# Reshaping a minibinder for a Portibacter lipase

The target is a lipase from Portibacter: MRNLLFIIITCILSVSSYAQTEQLDIKWKGEIDRIKKEEHAFRDDALGTLVLTGSSSARMYKNVGEHFPDYNVINSGFGGSKMYELQYFLDELVVKFKPDIVLIYEGDNDVAGEFTTEQIMTTTKEVVAKLKKDLPGVELYFISPKPSLARWNLADKYVALNSELEEYCKKTERVGYIDVWYPMLNDEGTPIKDIFIQDGLHMNEKGYAIWKAAIEPKVMKEK

The starting minibinder is: MSPAEREEDERHLALLELQIKLRMKFLSSAISSGSSAADIAENEAKLEKLLAWYEKLKEKMRR

Backbone model:
Amino acid sequence: MRNLLFIIITCILSVSSYAQTEQLDIKWKGEIDRIKKEEHAFRDDALGTLVLTGSSSARMYKNVGEHFPDYNVINSGFGGSKMYELQYFLDELVVKFKPDIVLIYEGDNDVAGEFTTEQIMTTTKEVVAKLKKDLPGVELYFISPKPSLARWNLADKYVALNSELEEYCKKTERVGYIDVWYPMLNDEGTPIKDIFIQDGLHMNEKGYAIWKAAIEPKVMKEK
Amino acid sequence: MSPAEREEDERHLALLELQIKLRMKFLSSAISSGSSAADIAENEAKLEKLLAWYEKLKEKMRR
């Protein structure tokens, strides 16, 4: 009787886990299939590989390859994603490309989805642990969740997350922090207005020029 | 100034206070752990900017 009850409870927990996993596969199938096609893209064997991944601000960085022409650049951003969704798809989005450098932009939708800083950081550390295990020698960079007009009411939560992320990166070997929070603020410490498209959340080319300037010192060699 | 504008300024001031508090912790930690001169200078520059924004907003709110 006791052993049967334990088996039943274990089976119930396992079924719930499978249902959540299947929902992620269904939800993201189109984005994952698109990115798998990019595995067949021509690459120059003389260049290192840079993967940009994460949520919609990463996905919408269409000219990232033109900004970093010394790398084979792969953009595996998938719109609306959170850190735990990136964690689930790390093999398809990052590991398969065998990158030398990974730029990660996540945490923005987590804050908007009411995930706590502690929850986001726990998953972040698990993402880093997996990437270091599967890609020994990879250089990882977290691009800080950005300020935006649309989400300025959540700015205190962004500041709290960015503070913990910055501290973690500085204490962790081969993990760097790329600040885009302060470069995207005006002289009053609020979001620059003309760097966003109509939704006040996603960037135009001026916004990505700020990102380019923040990323360059971390990934490009001197000269 | 409207009540809505005052509420927004108060939220902005609280946000600046939070950023100052966290940056001071970073600077203190960087000094005590022997971080590079460049890292310390970066933290000092960010703190100076935050303090300037804070004082400007405080002056605006006094009117």

All structures and shifts in binding described here come from computation, not from experiment.

## H12F + L18F + L22R

What happens when three positions on the binder's first helix change together? H12 hydrogen-bonds to the target's E188 backbone, while L18 and L22 touch target residues D156, V159 and S163.

A large loss is predicted, so the starting design remains the current lead. R22 forms salt bridges with the target's E164 and E167, but binder Q19 loses its hydrogen bonds to target W181 and Y182, which may outweigh them.

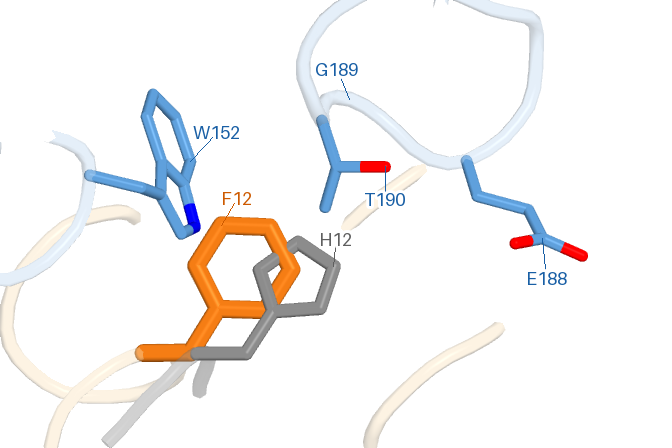
H12F, with the old side chain gray, the new one orange, and target residues W152, E188, G189 and T190 blue. Each close-up shows one of several predicted models, with close polar atoms joined by dashes; the discussion ignores those that don't recur across predictions.

## H12L + Q19L + W53Y

Can three hydrogen-bonding residues be exchanged? H12 and W53 bond to the target's backbone at E188 and D187, and Q19 bonds to its W181 and Y182.

The mutant is predicted to be strongly deleterious. It cannot be placed reliably on the lipase; missing hydrogen bonds are a plausible cause.

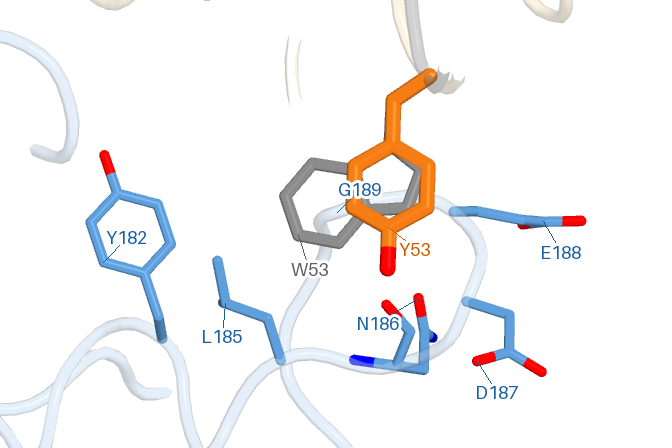
W53Y, overlaid on the earlier pose, beside target Y182 and L185 through G189.

## F26W

How does a larger ring fare where binder F26 meets the target's S163, E166 and E167?

The result is a predicted loss. Tryptophan trades those neighbors for target K170, suggesting a poorer fit against this helix.

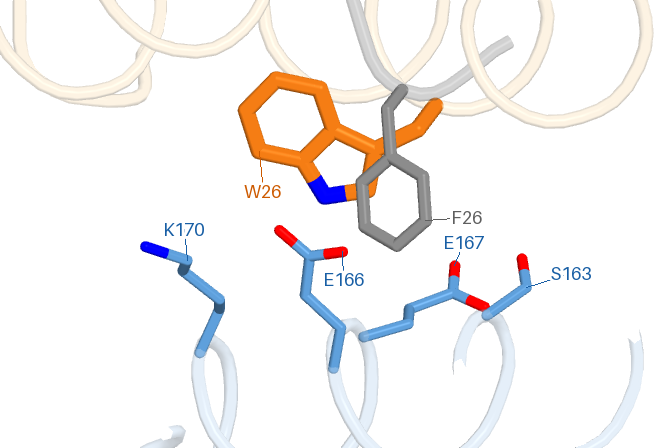
F26W beside target S163, E166, E167 and K170.

## H12N + L15R + R23F

What if a positive charge moves along the helix while H12 becomes asparagine? L15 rests against target W152, A155, D156 and V159, R23 pairs with target E166, and H12 bonds to target E188.

Predicted binding falls steeply, and no dependable pose emerges. Removing both a nonpolar contact and a salt bridge could contribute.

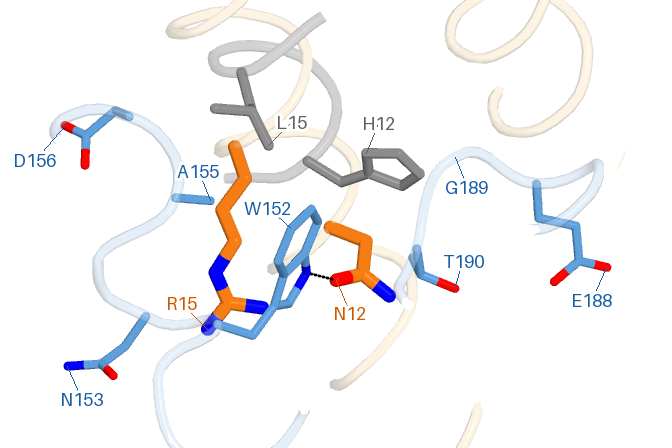
L15R and H12N near target W152, A155, D156 and E188.

## W53E

Can glutamate stand in for W53, which extends from the binder's second helix across target Y182, L185 and D187 through G189?

This substitution alone brings a large predicted loss and leaves the binder's placement uncertain. Glutamate lacks the broad ring and is probably repelled by the target's acidic D187 and E188.

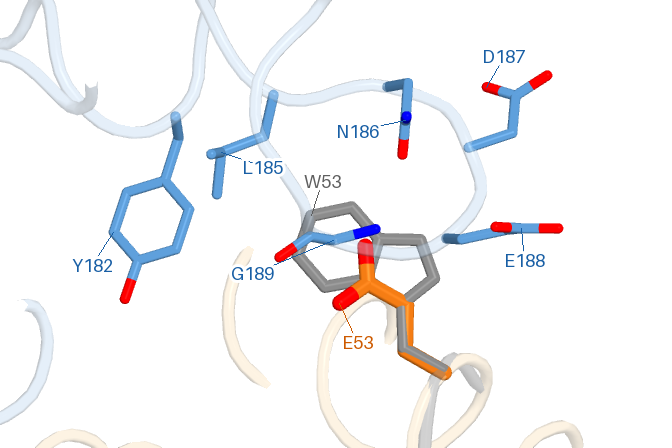
W53E, overlaid on the earlier pose, near target Y182, L185, D187 and E188.

## L15Q + R23D + F26I

What about three substitutions along the target's helix? Binder L15 covers the patch around target A155, R23 pairs with target E166, and F26 spans target S163, E166 and E167.

Together they are predicted to be highly deleterious. Q15 and I26 reach less of the target. D23 hydrogen-bonds to target Y182 but sits near E166, where like charges probably repel.

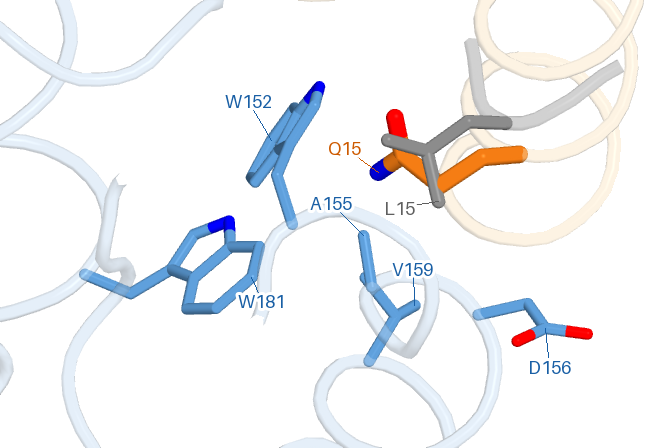
L15Q among target W152, A155, D156, V159 and W181.

## L15M

Would another nonpolar residue serve where L15 meets target W152, A155, D156 and V159?

Even this conservative substitution gives a large predicted loss. Methionine keeps all those neighbors except D156, while binder Q19 loses contact with target Y182. Leucine's branched shape may help seat the surrounding helix.

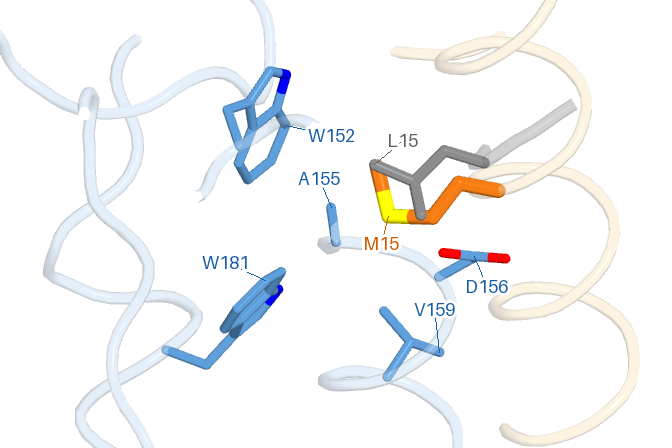
L15M facing target W152, A155, D156 and V159.

## L22M

Binder L22 touches only target S163, so what does a longer side chain do?

It is predicted to be deleterious. Methionine reaches target V159 and A160 as well as S163, so the contacts do not explain the loss.

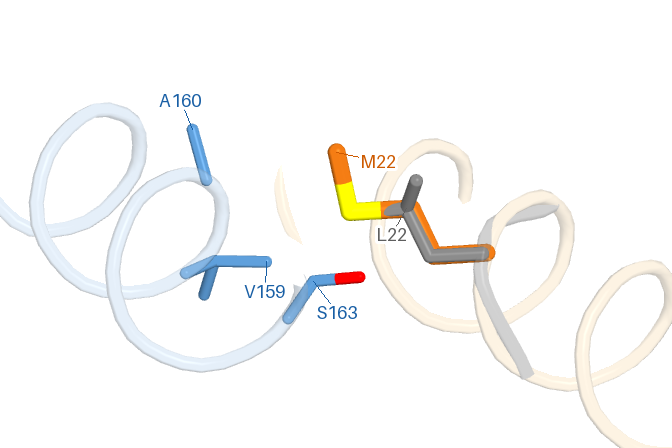
L22M with target V159, A160 and S163.

## F26P

Can proline replace the binder ring lying against target S163, E166 and E167?

A loss is predicted. P26 makes no lasting contact, and binder Q19 no longer nestles against target Y182. Proline lacks a backbone NH and may also distort the helix.

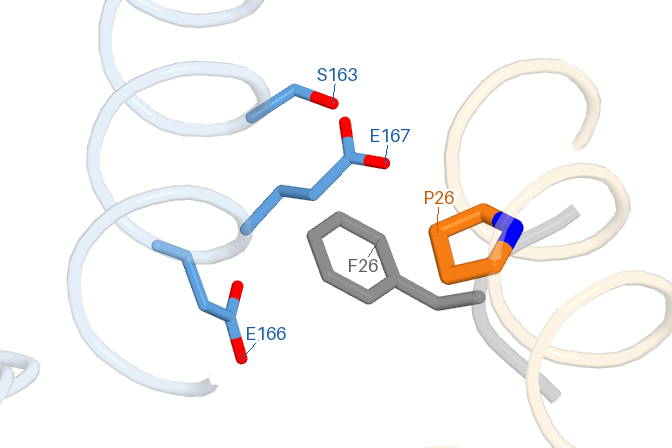
F26P opposite target S163, E166 and E167.

## L15N + L18Y + L22I

What follows from replacing the three binder leucines that line the target between W152 and S163?

The predicted loss is large. Y18 touches target V159 and A160, and I22 keeps S163, but N15 only grazes the surface. That fits a need for leucine at position 15, although this mutant cannot separate the three effects.

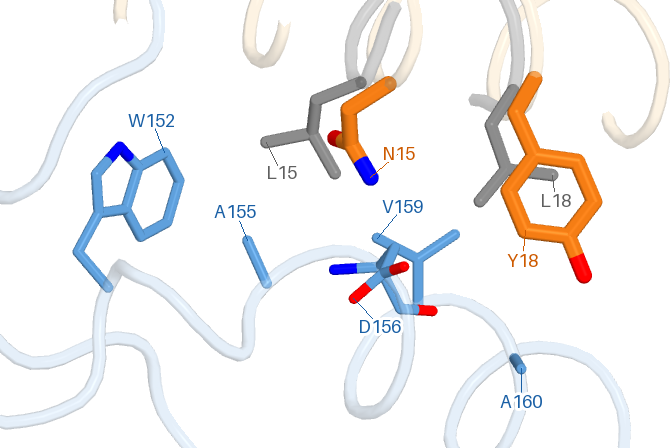
L15N and L18Y near target W152, A155, D156, V159 and A160.

## R23H + N43D + K56M

How does the interface respond to rearranged charges? R23 pairs with target E166, while N43 and K56 merely brush target K170 and E188.

The combination is predicted to be strongly deleterious. H23 hydrogen-bonds to target Y182, D43 pairs with K170, and M56 leans on E188. These apparently cannot compensate for the lost E166 salt bridge and binder F26's lost contacts with target E166 and E167.

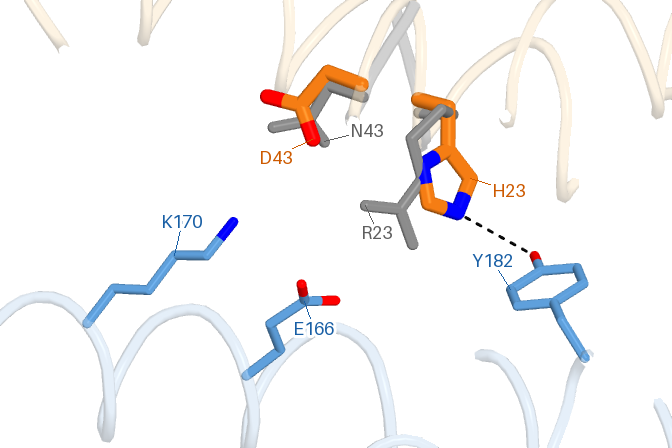
R23H and N43D with target E166, K170 and Y182.

## L15E

What does a negative charge do in place of L15, beside target W152, A155, D156 and V159?

It produces a large predicted loss. The binder adopts a different pose, with E15 meeting target K82, Y84 and F115. The original patch, largely nonpolar and bordered by an aspartate, probably disfavors glutamate.

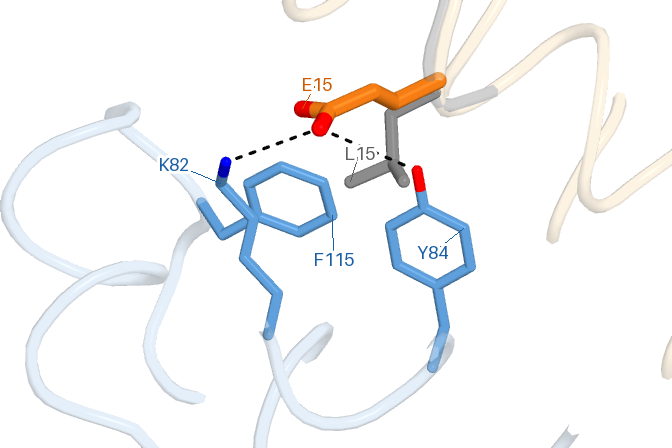
L15E near target K82, Y84 and F115, with the old binder overlaid on the new pose.

## L15A + F26W + E42Y

What if one side chain shrinks and two grow? L15 covers the patch around target A155, F26 lies by target E166, and E42 has no consistent partner.

This mutant is predicted to be highly deleterious, with no trustworthy pose. F26W was already unfavorable alone, and alanine probably leaves leucine's patch underfilled.

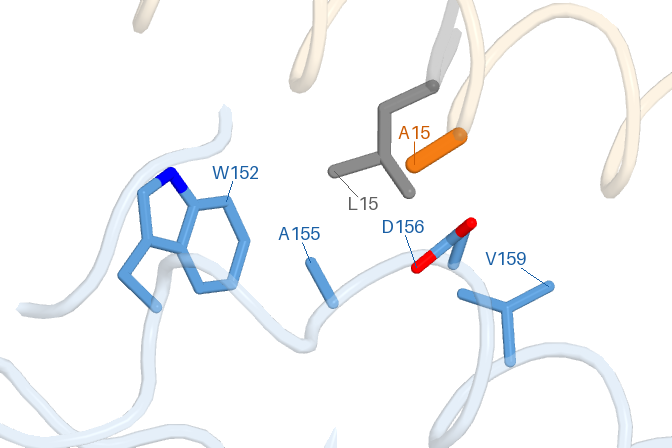
L15A beside target W152, A155, D156 and V159.

## E42I

Does binder position 42 matter when its glutamate has no regular contact with the lipase?

Isoleucine is predicted to be beneficial, and this mutant replaces the starting design as the current lead. I42 also lacks a steady partner, but elsewhere binder L22 reaches target V159, S29 hydrogen-bonds to target E167, and F26 swaps target S163 for K170. The effect seems indirect, perhaps from removing negative charge near an acidic surface.

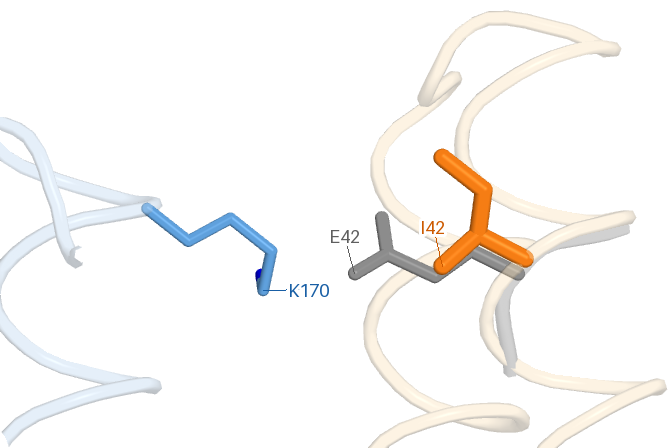
E42I with target K170.

## R11K + F26L + D39E

With I42 retained, what do these three substitutions do? R11 and D39 have no persistent target contacts, while F26 now touches target E166, E167 and K170.

They yield a predicted gain and are carried into the current lead. E39 forms a salt bridge with target K170, which loses a hydrogen bond to binder S29. L26 sits against target S163, E166 and E167, and K11 remains unengaged. Glutamate's longer reach may help, but no single substitution can take the credit.

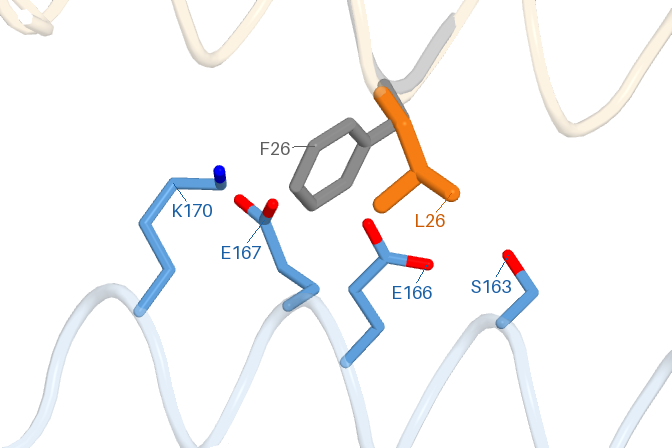
F26L against target S163, E166, E167 and K170.

## The final design: R11K + F26L + D39E + E42I

The best design overall has a confidently modelled interface and a large predicted gain over the start: MSPAEREEDEKHLALLELQIKLRMKLLSSAISSGSSAAEIAINEAKLEKLLAWYEKLKEKMRR

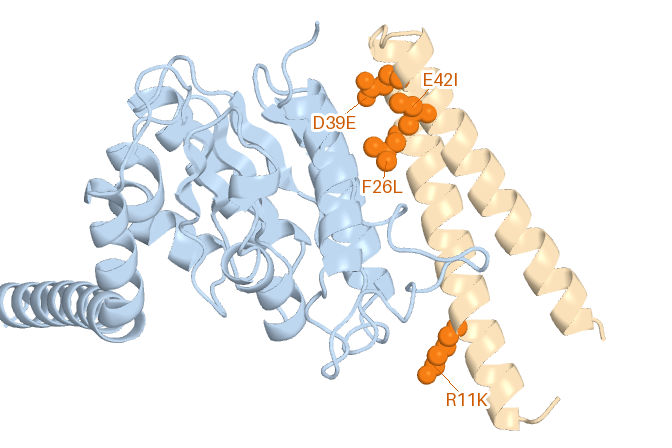
The final complex, with the target pale blue, the binder pale orange and the substituted side chains as orange spheres.

## What this lipase wants from a binder

The predictions favor preserving two anchors: binder L15 on the patch around target W152 and A155, and binder W53 across the target loop from Y182 to G189. They also favor keeping L22 beside target S163. The hydrogen-bonding H12 and Q19, the nonpolar L18, and R23's positive charge opposite target E166 look worth retaining, though these were changed only in combination. Binder K46 and L50 both touch target Y182 but remain untested.

The predicted gains come at the edge of the interface: isoleucine at binder position 42, then a combination that includes leucine at 26 and a glutamate at 39 that reaches target K170.

The predictions argue against glutamate at either anchor, methionine at 15 or 22, and tryptophan or proline at 26. Extra contacts alone are a poor guide, since several mutants add them and still lose predicted binding.